# Substitutions in a nanobody designed against an acyl carrier protein

The target is an acyl carrier protein from Actinomycetes.

Target sequence: MNAIEDRLAHLLTTRFGLTTGDLHRDATFADLEIDSISLVELAVISESEFGVALGEDEFTKDHTLRTAAELLAGKGARV

Starting nanobody (both chains are numbered sequentially): QVQLVESGGGPVEAGGSLRLSCAASGRTSGIDLMAWFRQAPGKEREFLSVLRWSSGTTSIADSVKGRFTMSRDPAKITVYLQMNGLKPEDTAVYYCAAFTIRLSSGGSVRIVVRDWGQGTQVTVSS

Here is the predicted structure of the unmutated complex.
């Protein structure tokens, strides 16, 4: 996984109770059972962690670790 | 629809402490998250902390972990940011935000309402 994916995985494990064994880069957030409040919370946290502007609606249940990281990279995210 | 009022800012010497408060009023019954952000002159808004209202659990940005703590008054819709070991680089306007998350009637579309306070200035002198 790239550095942005690694940082997101860290947030998911430390803030949302997931284990690293559950985090396949192509599992959807729906597959991981991440609820809508947690997606908003993740977006809010990610703005500061990656130095990007995110809408709170930008992470969806259909995103994966990989596609969420691609979205962040497209916005100029830093690790 | 939610009105937020921050207080507790002001001048403080380096190494000092401040406690910020944010009181919510208006249509507060649906608030899901409350958060603290700050913005220094010429910089983008920086996330500091978020509290999930249903559980009271908090997350703190790595940049201030160990120095800043978020809490709430469970009897009120009020959150606090305790700031210790303040440094000149903590000088900023501190904002409170509230997030109300709604789903469409079919449950497939997420609608997020974010309300901001007016901000409170924190100035840390060396």
């Amino acid at each position: 996984m790239n550095a942005i994916e690694d940082r997101l995985a860290h947030l998911l494990t430390t803030r949302f109770g997931l284990t690293t064994g559950d985090l396949h880069r192509d599992a959807t957030f729906a597959d991981l059972e991440i609820d809508s409040i947690s997606l908003v919370e993740l977006a809010v946290i990610s703005e500061s962690e990656f130095g990007v502007a995110l809408g709170e609606d930008e992470f969806t249940k259909d995103h994966t670790l990989r596609t969420a990281a691609e979205l962040l990279a497209g916005k100029g995210a830093r690790v | 629809q939610v009105q937020l009022v921050e207080s507790g800012g002001g001048p403080v010497e380096a190494g000092g402490s401040l406690r910020l408060s944010c009181a919510a009023s208006g249509r507060t019954s649906g608030i899901d998250l409350m958060a603290w952000f700050r913005q220094a002159p010429g910089k983008e808004r920086e996330f500091l902390s978020v509290l999930r209202w249903s559980s009271g659990t908090t997350s703190i940005a790595d940049s201030v972990k160990g120095r800043f703590t978020m809490s709430r008054d469970p009897a009120k819709i009020t959150v606090y940011l305790q700031m210790n070991g303040l440094k000149p680089e903590d000088t900023a306007v501190y904002y409170c935000a509230a997030f109300t998350i709604r789903l469409s009637s079919g449950g497939s579309v997420r609608i997020v309402v974010r309300d901001w306070g007016q901000g409170t200035q924190v100035t840390v002198s060396s």

Every structure and every effect on binding described here is computed, and none is measured.

(1) The first variant changes R to G at position 52 and R to K at position 114, and is predicted to be very harmful. In the parent, here the starting nanobody, R52 of CDR2 forms salt bridges with target D35 and E41, hydrogen bonds to S38 and lies against I37. R114 of CDR3 pairs with target E56. Glycine has no side chain to replace these contacts, while lysine keeps the charge with a shorter reach. The variant has no reliable pose, and the two effects cannot be separated.

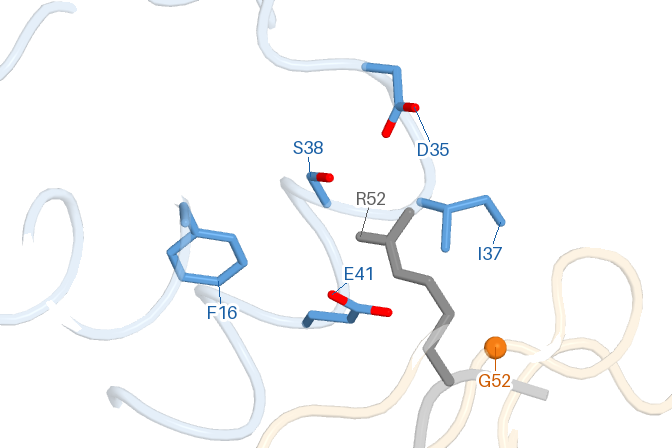
R to G at position 52 near target D35, I37, S38 and E41, with the old side chain in gray, the new one in orange and target residues in blue. Dashes in these pictures mark polar contacts in a single prediction; a bond that most other predictions lack is treated as absent in the text.

(2) On its own, R to H at position 52 is predicted to be very harmful. The model no longer places the nanobody with confidence. Histidine is shorter than arginine and mostly uncharged at neutral pH, so it probably cannot span the target's two carboxylates, D35 and E41.

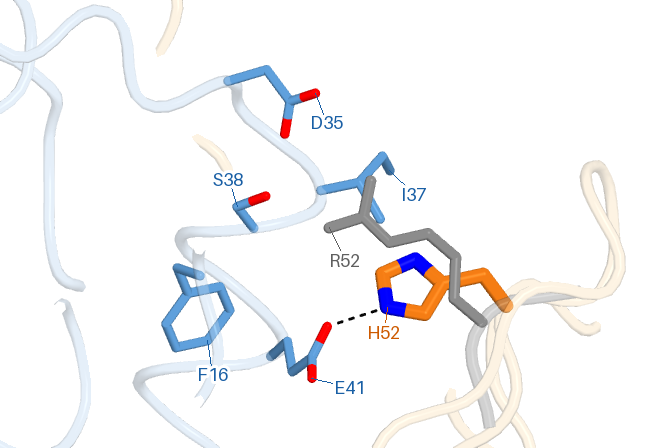
R to H at position 52, with target D35, I37, S38 and E41.

(3) Substituting R to I at position 52 carries a large predicted penalty, and no dependable pose emerges. Isoleucine could in principle pack against target I37, but it offers neither a charge nor a side-chain hydrogen bond. Hydrophobic contact alone appears to be a poor replacement for the arginine's polar interactions.

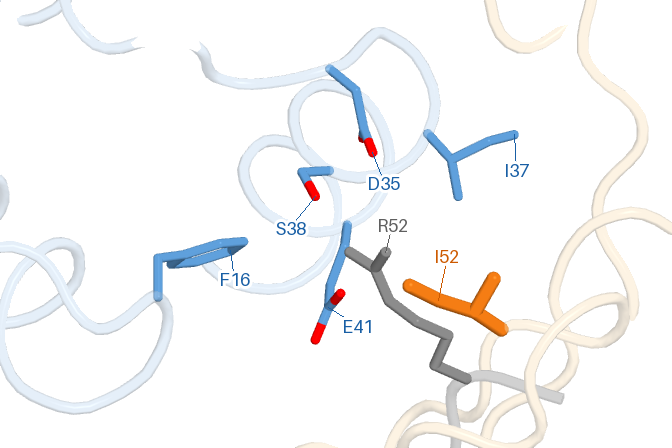
R to I at position 52, with target D35, I37, S38 and E41.

(4) F to A at position 99, in CDR3, is predicted to be strongly harmful. The parent's phenyl ring rests on target V44 and E56. A methyl group would leave most of that space empty, which may be why the variant finds no settled position on the target.

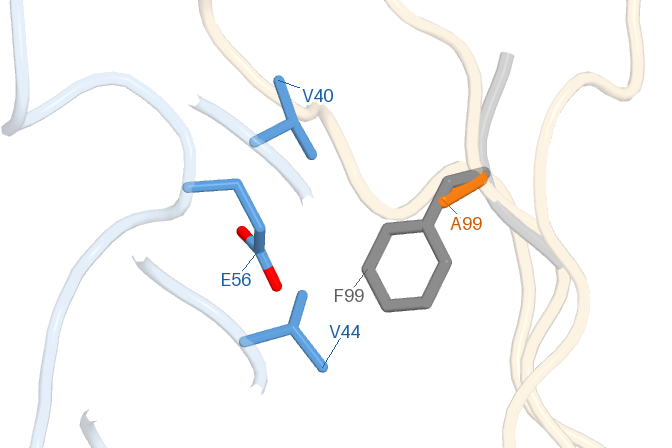
F to A at position 99, overlaid on the parent's pose, with target V40, V44 and E56.

(5) This variant combines F to Y at position 99 with V to D at position 112, and the prediction is that the pair is harmful. Its pose is uncertain. Tyrosine preserves the ring that covers target V44. Aspartate puts a negative charge where the parent's valine touches target V40, E56 and D57, a hydrophobic residue and two acids. That mismatch is a plausible cause, although neither substitution is tested alone.

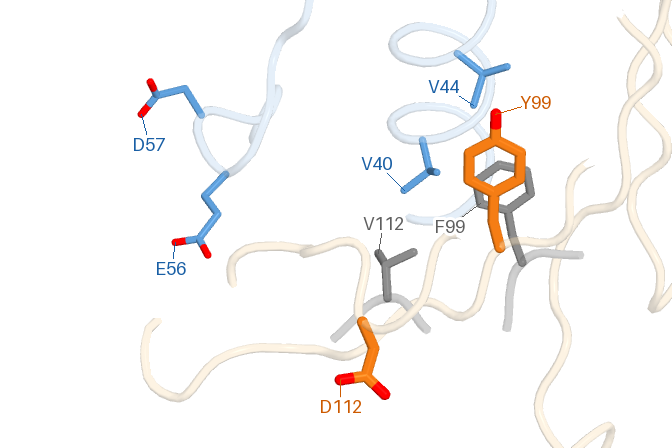
F to Y at position 99 and V to D at position 112, with target V40, V44, E56 and D57.

(6) L to I at position 33 and V to A at position 50 are together predicted to be very harmful. In the parent, L33 of CDR1 contacts target I37, V40 and E41, and V50 of CDR2 contacts E41 and I45, all on one helix. Isoleucine moves the branch point toward the backbone, and alanine removes two methyl groups. Either could loosen the fit, but with no trustworthy pose this remains an inference.

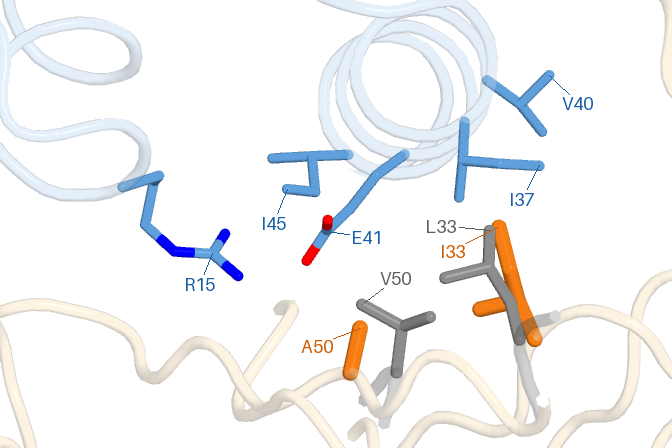
L to I at position 33 and V to A at position 50, with target R15, I37, V40, E41 and I45.

(7) Changing D to Y at position 32 and R to Q at position 114 is expected to be harmful. The parent's D32 sits against target I37, where a tyrosine would need considerably more room. Glutamine is neutral and cannot keep the salt bridge from R114 to target E56. The model gives no firm placement, and either substitution could be responsible.

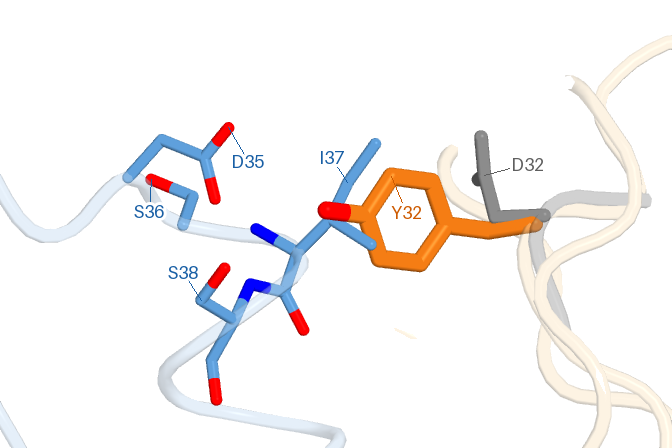
D to Y at position 32, overlaid on the parent's pose, with target D35, S36, I37 and S38.

(8) Three substitutions, S to N at position 59, F to Y at position 99 and L to P at position 103, are jointly predicted to be helpful. The nanobody's S59 touches only target R15, whereas N59 also reaches I45 and hydrogen bonds to E41. Y99 keeps the contacts with target V44 and E56. L103 only grazes target S36, and P103 makes no lasting contact. Elsewhere, R52 loses its salt bridge to target E41, and R110 loses its contact with S36 and its hydrogen bond to the D57 backbone.

The new contacts of the asparagine amide are the most visible gain, but they do not prove it is the cause. Tyrosine at 99 is at least tolerated here, which points toward the aspartate as the problem in variant 5. All three substitutions are carried forward in the new parent.

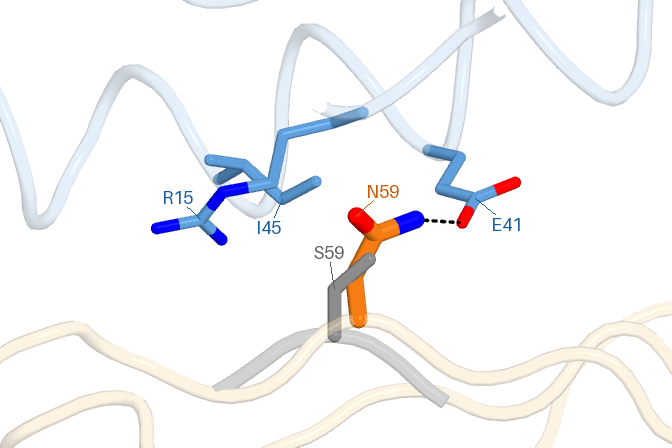
S to N at position 59, with target R15, E41 and I45.

(9) S to T at position 55, N to S at position 59 and R to W at position 114 make a combination predicted to be highly harmful. No reliable complex is obtained. The parent's S55 has no persistent contact with the target, but the other two positions do. Serine removes the amide that bonds to target E41, and tryptophan replaces the charged partner of E56 with a bulky neutral ring. Both losses may contribute.

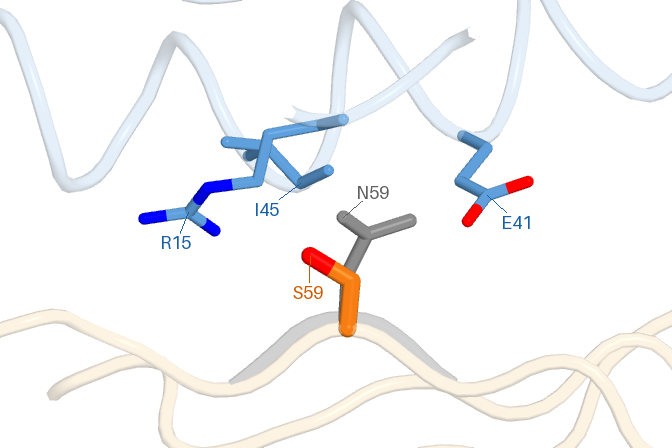
N to S at position 59, overlaid on the parent's pose, with target R15, E41 and I45.

(10) The model predicts that R to D at position 52 is harmful. The salt bridge to target D35, the hydrogen bond to S38 and the packing on I37 all disappear, and the new carboxylate lies near the like-charged E41. The nanobody's R110 also trades contact with target D57 for S36. As with glycine, histidine and isoleucine, losing the arginine's interactions is the likely cost. The penalty is smaller despite the charge reversal, but the parent differs, so the comparison is indirect.

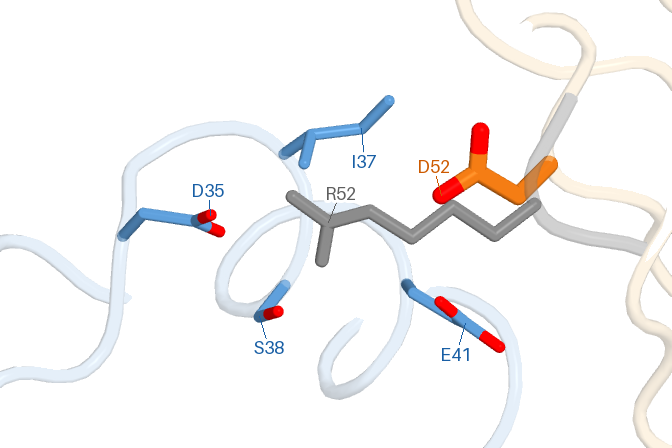
R to D at position 52, with target D35, I37, S38 and E41.

(11) A variant with N to S at position 59 and Y to R at position 99 is predicted to be very harmful. It again gives up the hydrogen bond to target E41, and it removes the ring that covers V44. Arginine might seem a good match for the nearby target E56, but no convincing pose forms. The result fits a preference for an aromatic residue at 99, although the serine shares the uncertainty.

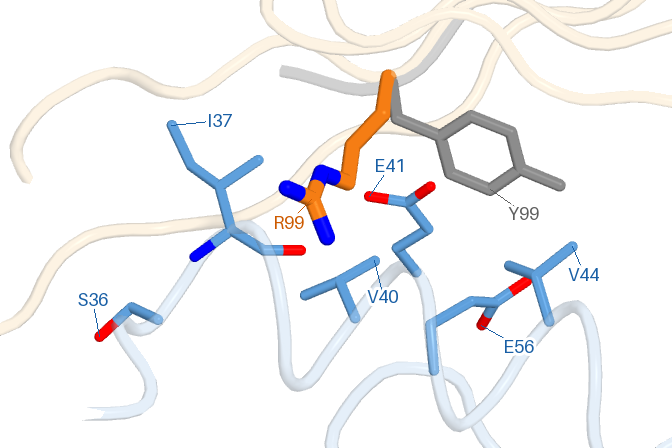
Y to R at position 99, overlaid on the parent's pose, with target I37, V40, E41, V44 and E56.

(12) D to E at position 32, Y to F at position 99 and R to H at position 114 are, as a set, predicted to be severely harmful. Each looks modest, yet the placement on the target becomes unreliable. Glutamate lengthens the side chain beside target I37, phenylalanine restores the starting ring, and histidine is unlikely to sustain the salt bridge to E56. All four variants that replace R114 fare poorly, but each carries other substitutions.

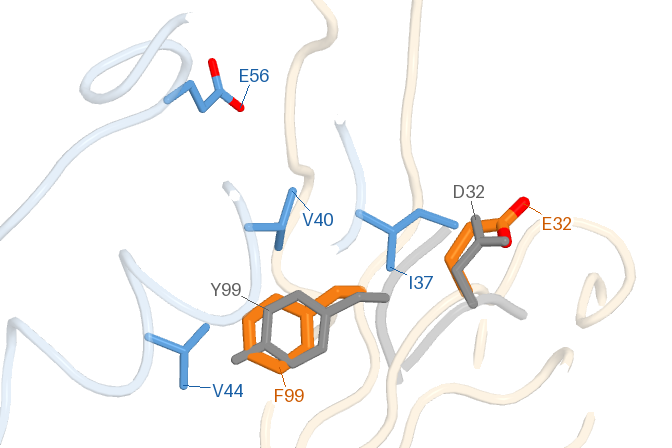
Y to F at position 99 and D to E at position 32, with target I37, V40, V44 and E56.

(13) Pairing T to P at position 58 with R to V at position 110 is predicted to be helpful. Neither residue at nanobody position 58 holds a steady contact with the target. R110 packs against target V40 and D57 and hydrogen bonds to the backbone of E56 and F59, while V110 keeps only the D57 contact. The contacts therefore do not explain the gain. Proline and valine both restrict backbone motion and might steady the binding conformation. This variant becomes the parent.

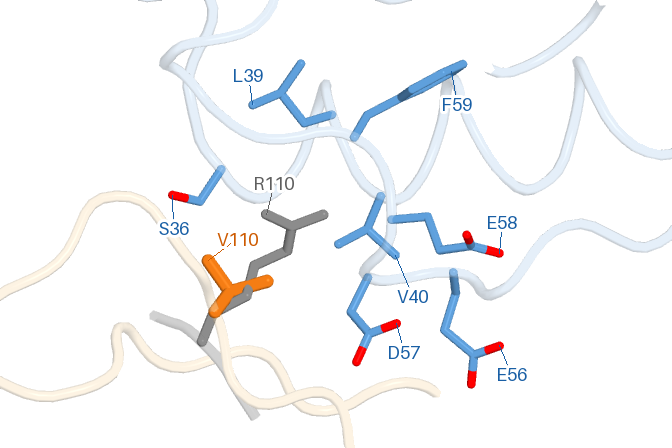
R to V at position 110, with target S36, V40, E56, D57 and F59.

(14) By itself, S to D at position 54 is predicted to be helpful. Neither serine nor aspartate at this CDR2 position makes a persistent contact with the target, so the interface offers no direct explanation. An effect on the loop that also carries R52 is possible. The aspartate is retained in the parent.

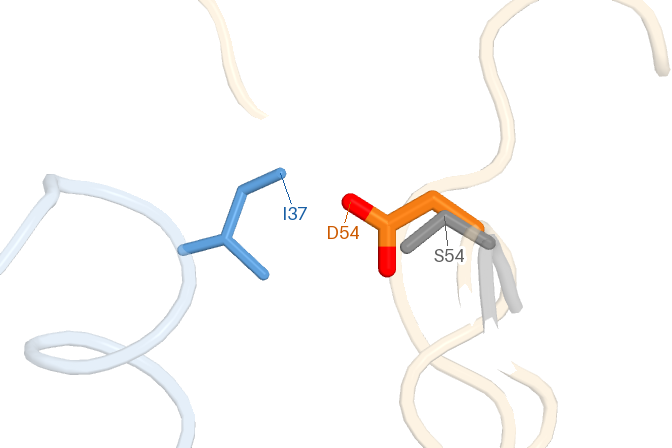
S to D at position 54, with target I37.

(15) For N to Y at position 59, the predicted effect is harmful. Tyrosine keeps the contacts with target R15 and I45 and adds L11, but it hydrogen bonds to E49 instead of E41. Its neighbors rearrange as well. Target R15 gains hydrogen bonds to the backbone of nanobody T57 and P58, while losing its backbone bond to I60 and its salt bridge to the nanobody's D62. Framework F47 loses contact with target I45, and I101 gains S36. The larger ring seems to shift the interface, and the new contacts apparently do not repay those lost.

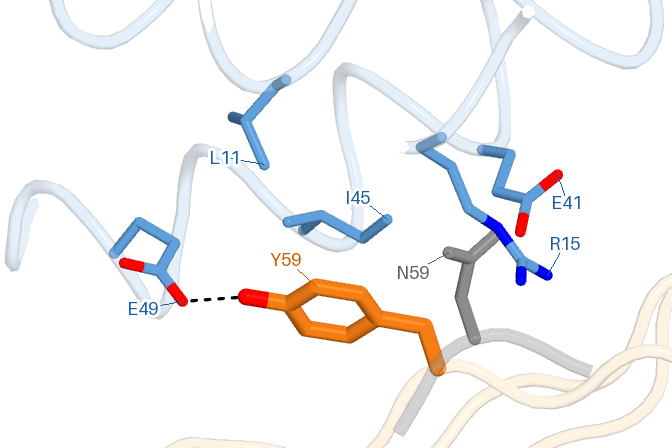
N to Y at position 59, with target L11, R15, E41, I45 and E49.

(16) N to S at position 59, now accompanied by V to I at position 113, is predicted to be harmful. Serine hydrogen bonds to target R15 but reaches neither E41 nor I45. Nanobody position 113 has no stable target contact with either side chain, so the serine is the likelier cause. Together with variant 15, this suggests that asparagine has the right length and polarity to reach E41 without disturbing its neighbors.

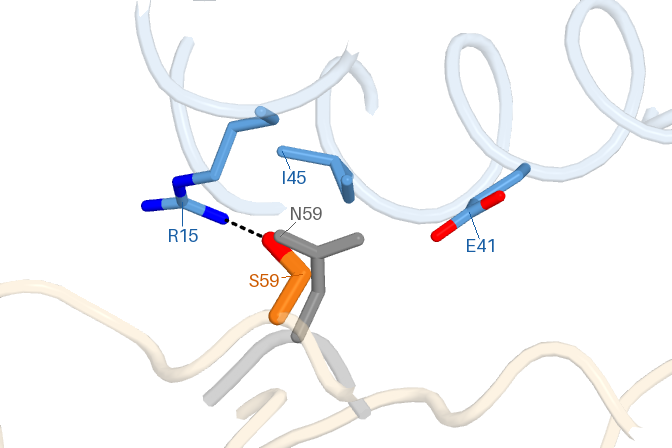
N to S at position 59, with target R15, E41 and I45.

(17) I to F at position 101, in CDR3, is predicted to be very harmful. Phenylalanine keeps the isoleucine's contacts with target I37 and V40 and adds S36, so no missing contact accounts for the penalty. A rigid, flat ring may simply fit this part of the helix less well than a branched aliphatic side chain.

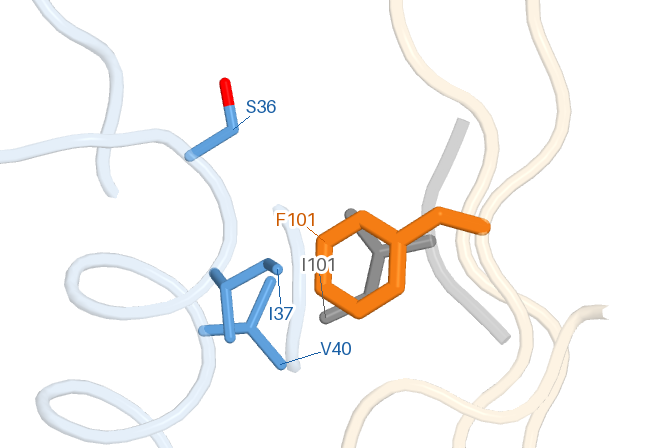
I to F at position 101, with target S36, I37 and V40.

(18) The single substitution V to R at position 109 is predicted to be helpful. The parent's valine only brushes target T60. Arginine packs against T60, forms a salt bridge with D57 and hydrogen bonds to the D57 backbone, and the nanobody's S108 also comes into contact with T60. A long, positively charged side chain appears well suited to this acidic target loop. The substitution is kept.

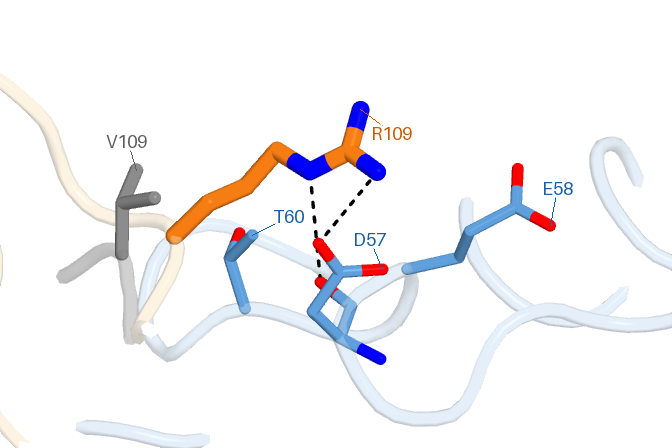
V to R at position 109, with target D57, E58 and T60.

Variant 18 is the best design overall. It has a confidently modelled interface and is predicted to be a large improvement on the start. It carries S to D at position 54, T to P at 58, S to N at 59, F to Y at 99, L to P at 103, V to R at 109 and R to V at 110.

Final nanobody: QVQLVESGGGPVEAGGSLRLSCAASGRTSGIDLMAWFRQAPGKEREFLSVLRWDSGTPNIADSVKGRFTMSRDPAKITVYLQMNGLKPEDTAVYYCAAYTIRPSSGGSRVIVVRDWGQGTQVTVSS

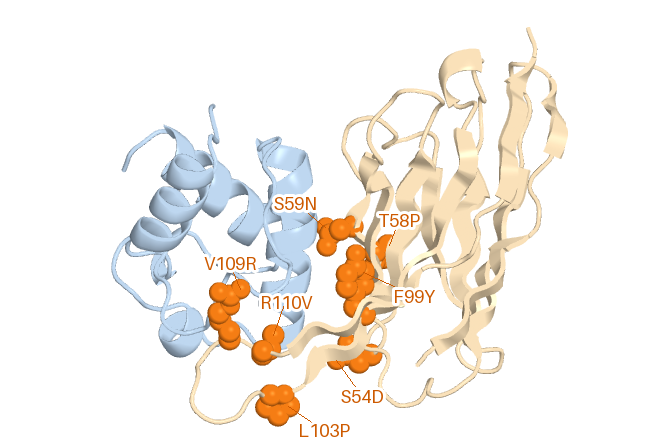
The final complex, with the target in pale blue, the nanobody in pale orange and side chains that differ from the start as orange spheres.

The predictions favor a binder that covers the hydrophobic helix face formed by target I37, V40, V44 and I45 and meets the surrounding acids with charged or polar groups. Aliphatic residues at nanobody positions 33, 50, 101 and 112 and aromatic rings at 47 and 99 provide that cover. Arginine at 52 serves target D35 and S38, asparagine at 59 serves E41, and arginines at 109 and 114 serve D57 and E56. Target R15 is held by the nanobody's I60 backbone and D62. The evidence is most direct for positions 52, 59, 99, 101 and 109, where single substitutions are tested. Aspartate at 54 and the pair of proline at 58 and valine at 110 are also favored, for reasons the contacts do not reveal.

The predictions disfavor replacing R52, removing the ring at 99 and placing a bulky aromatic residue at 59 or 101. With less certainty, they argue against serine at 59, an acid at 112, replacement of R114 and reshaping of the packing at 33 and 50. Additional contacts alone do not ensure better predicted binding, and the size and charge of each side chain appear to matter more.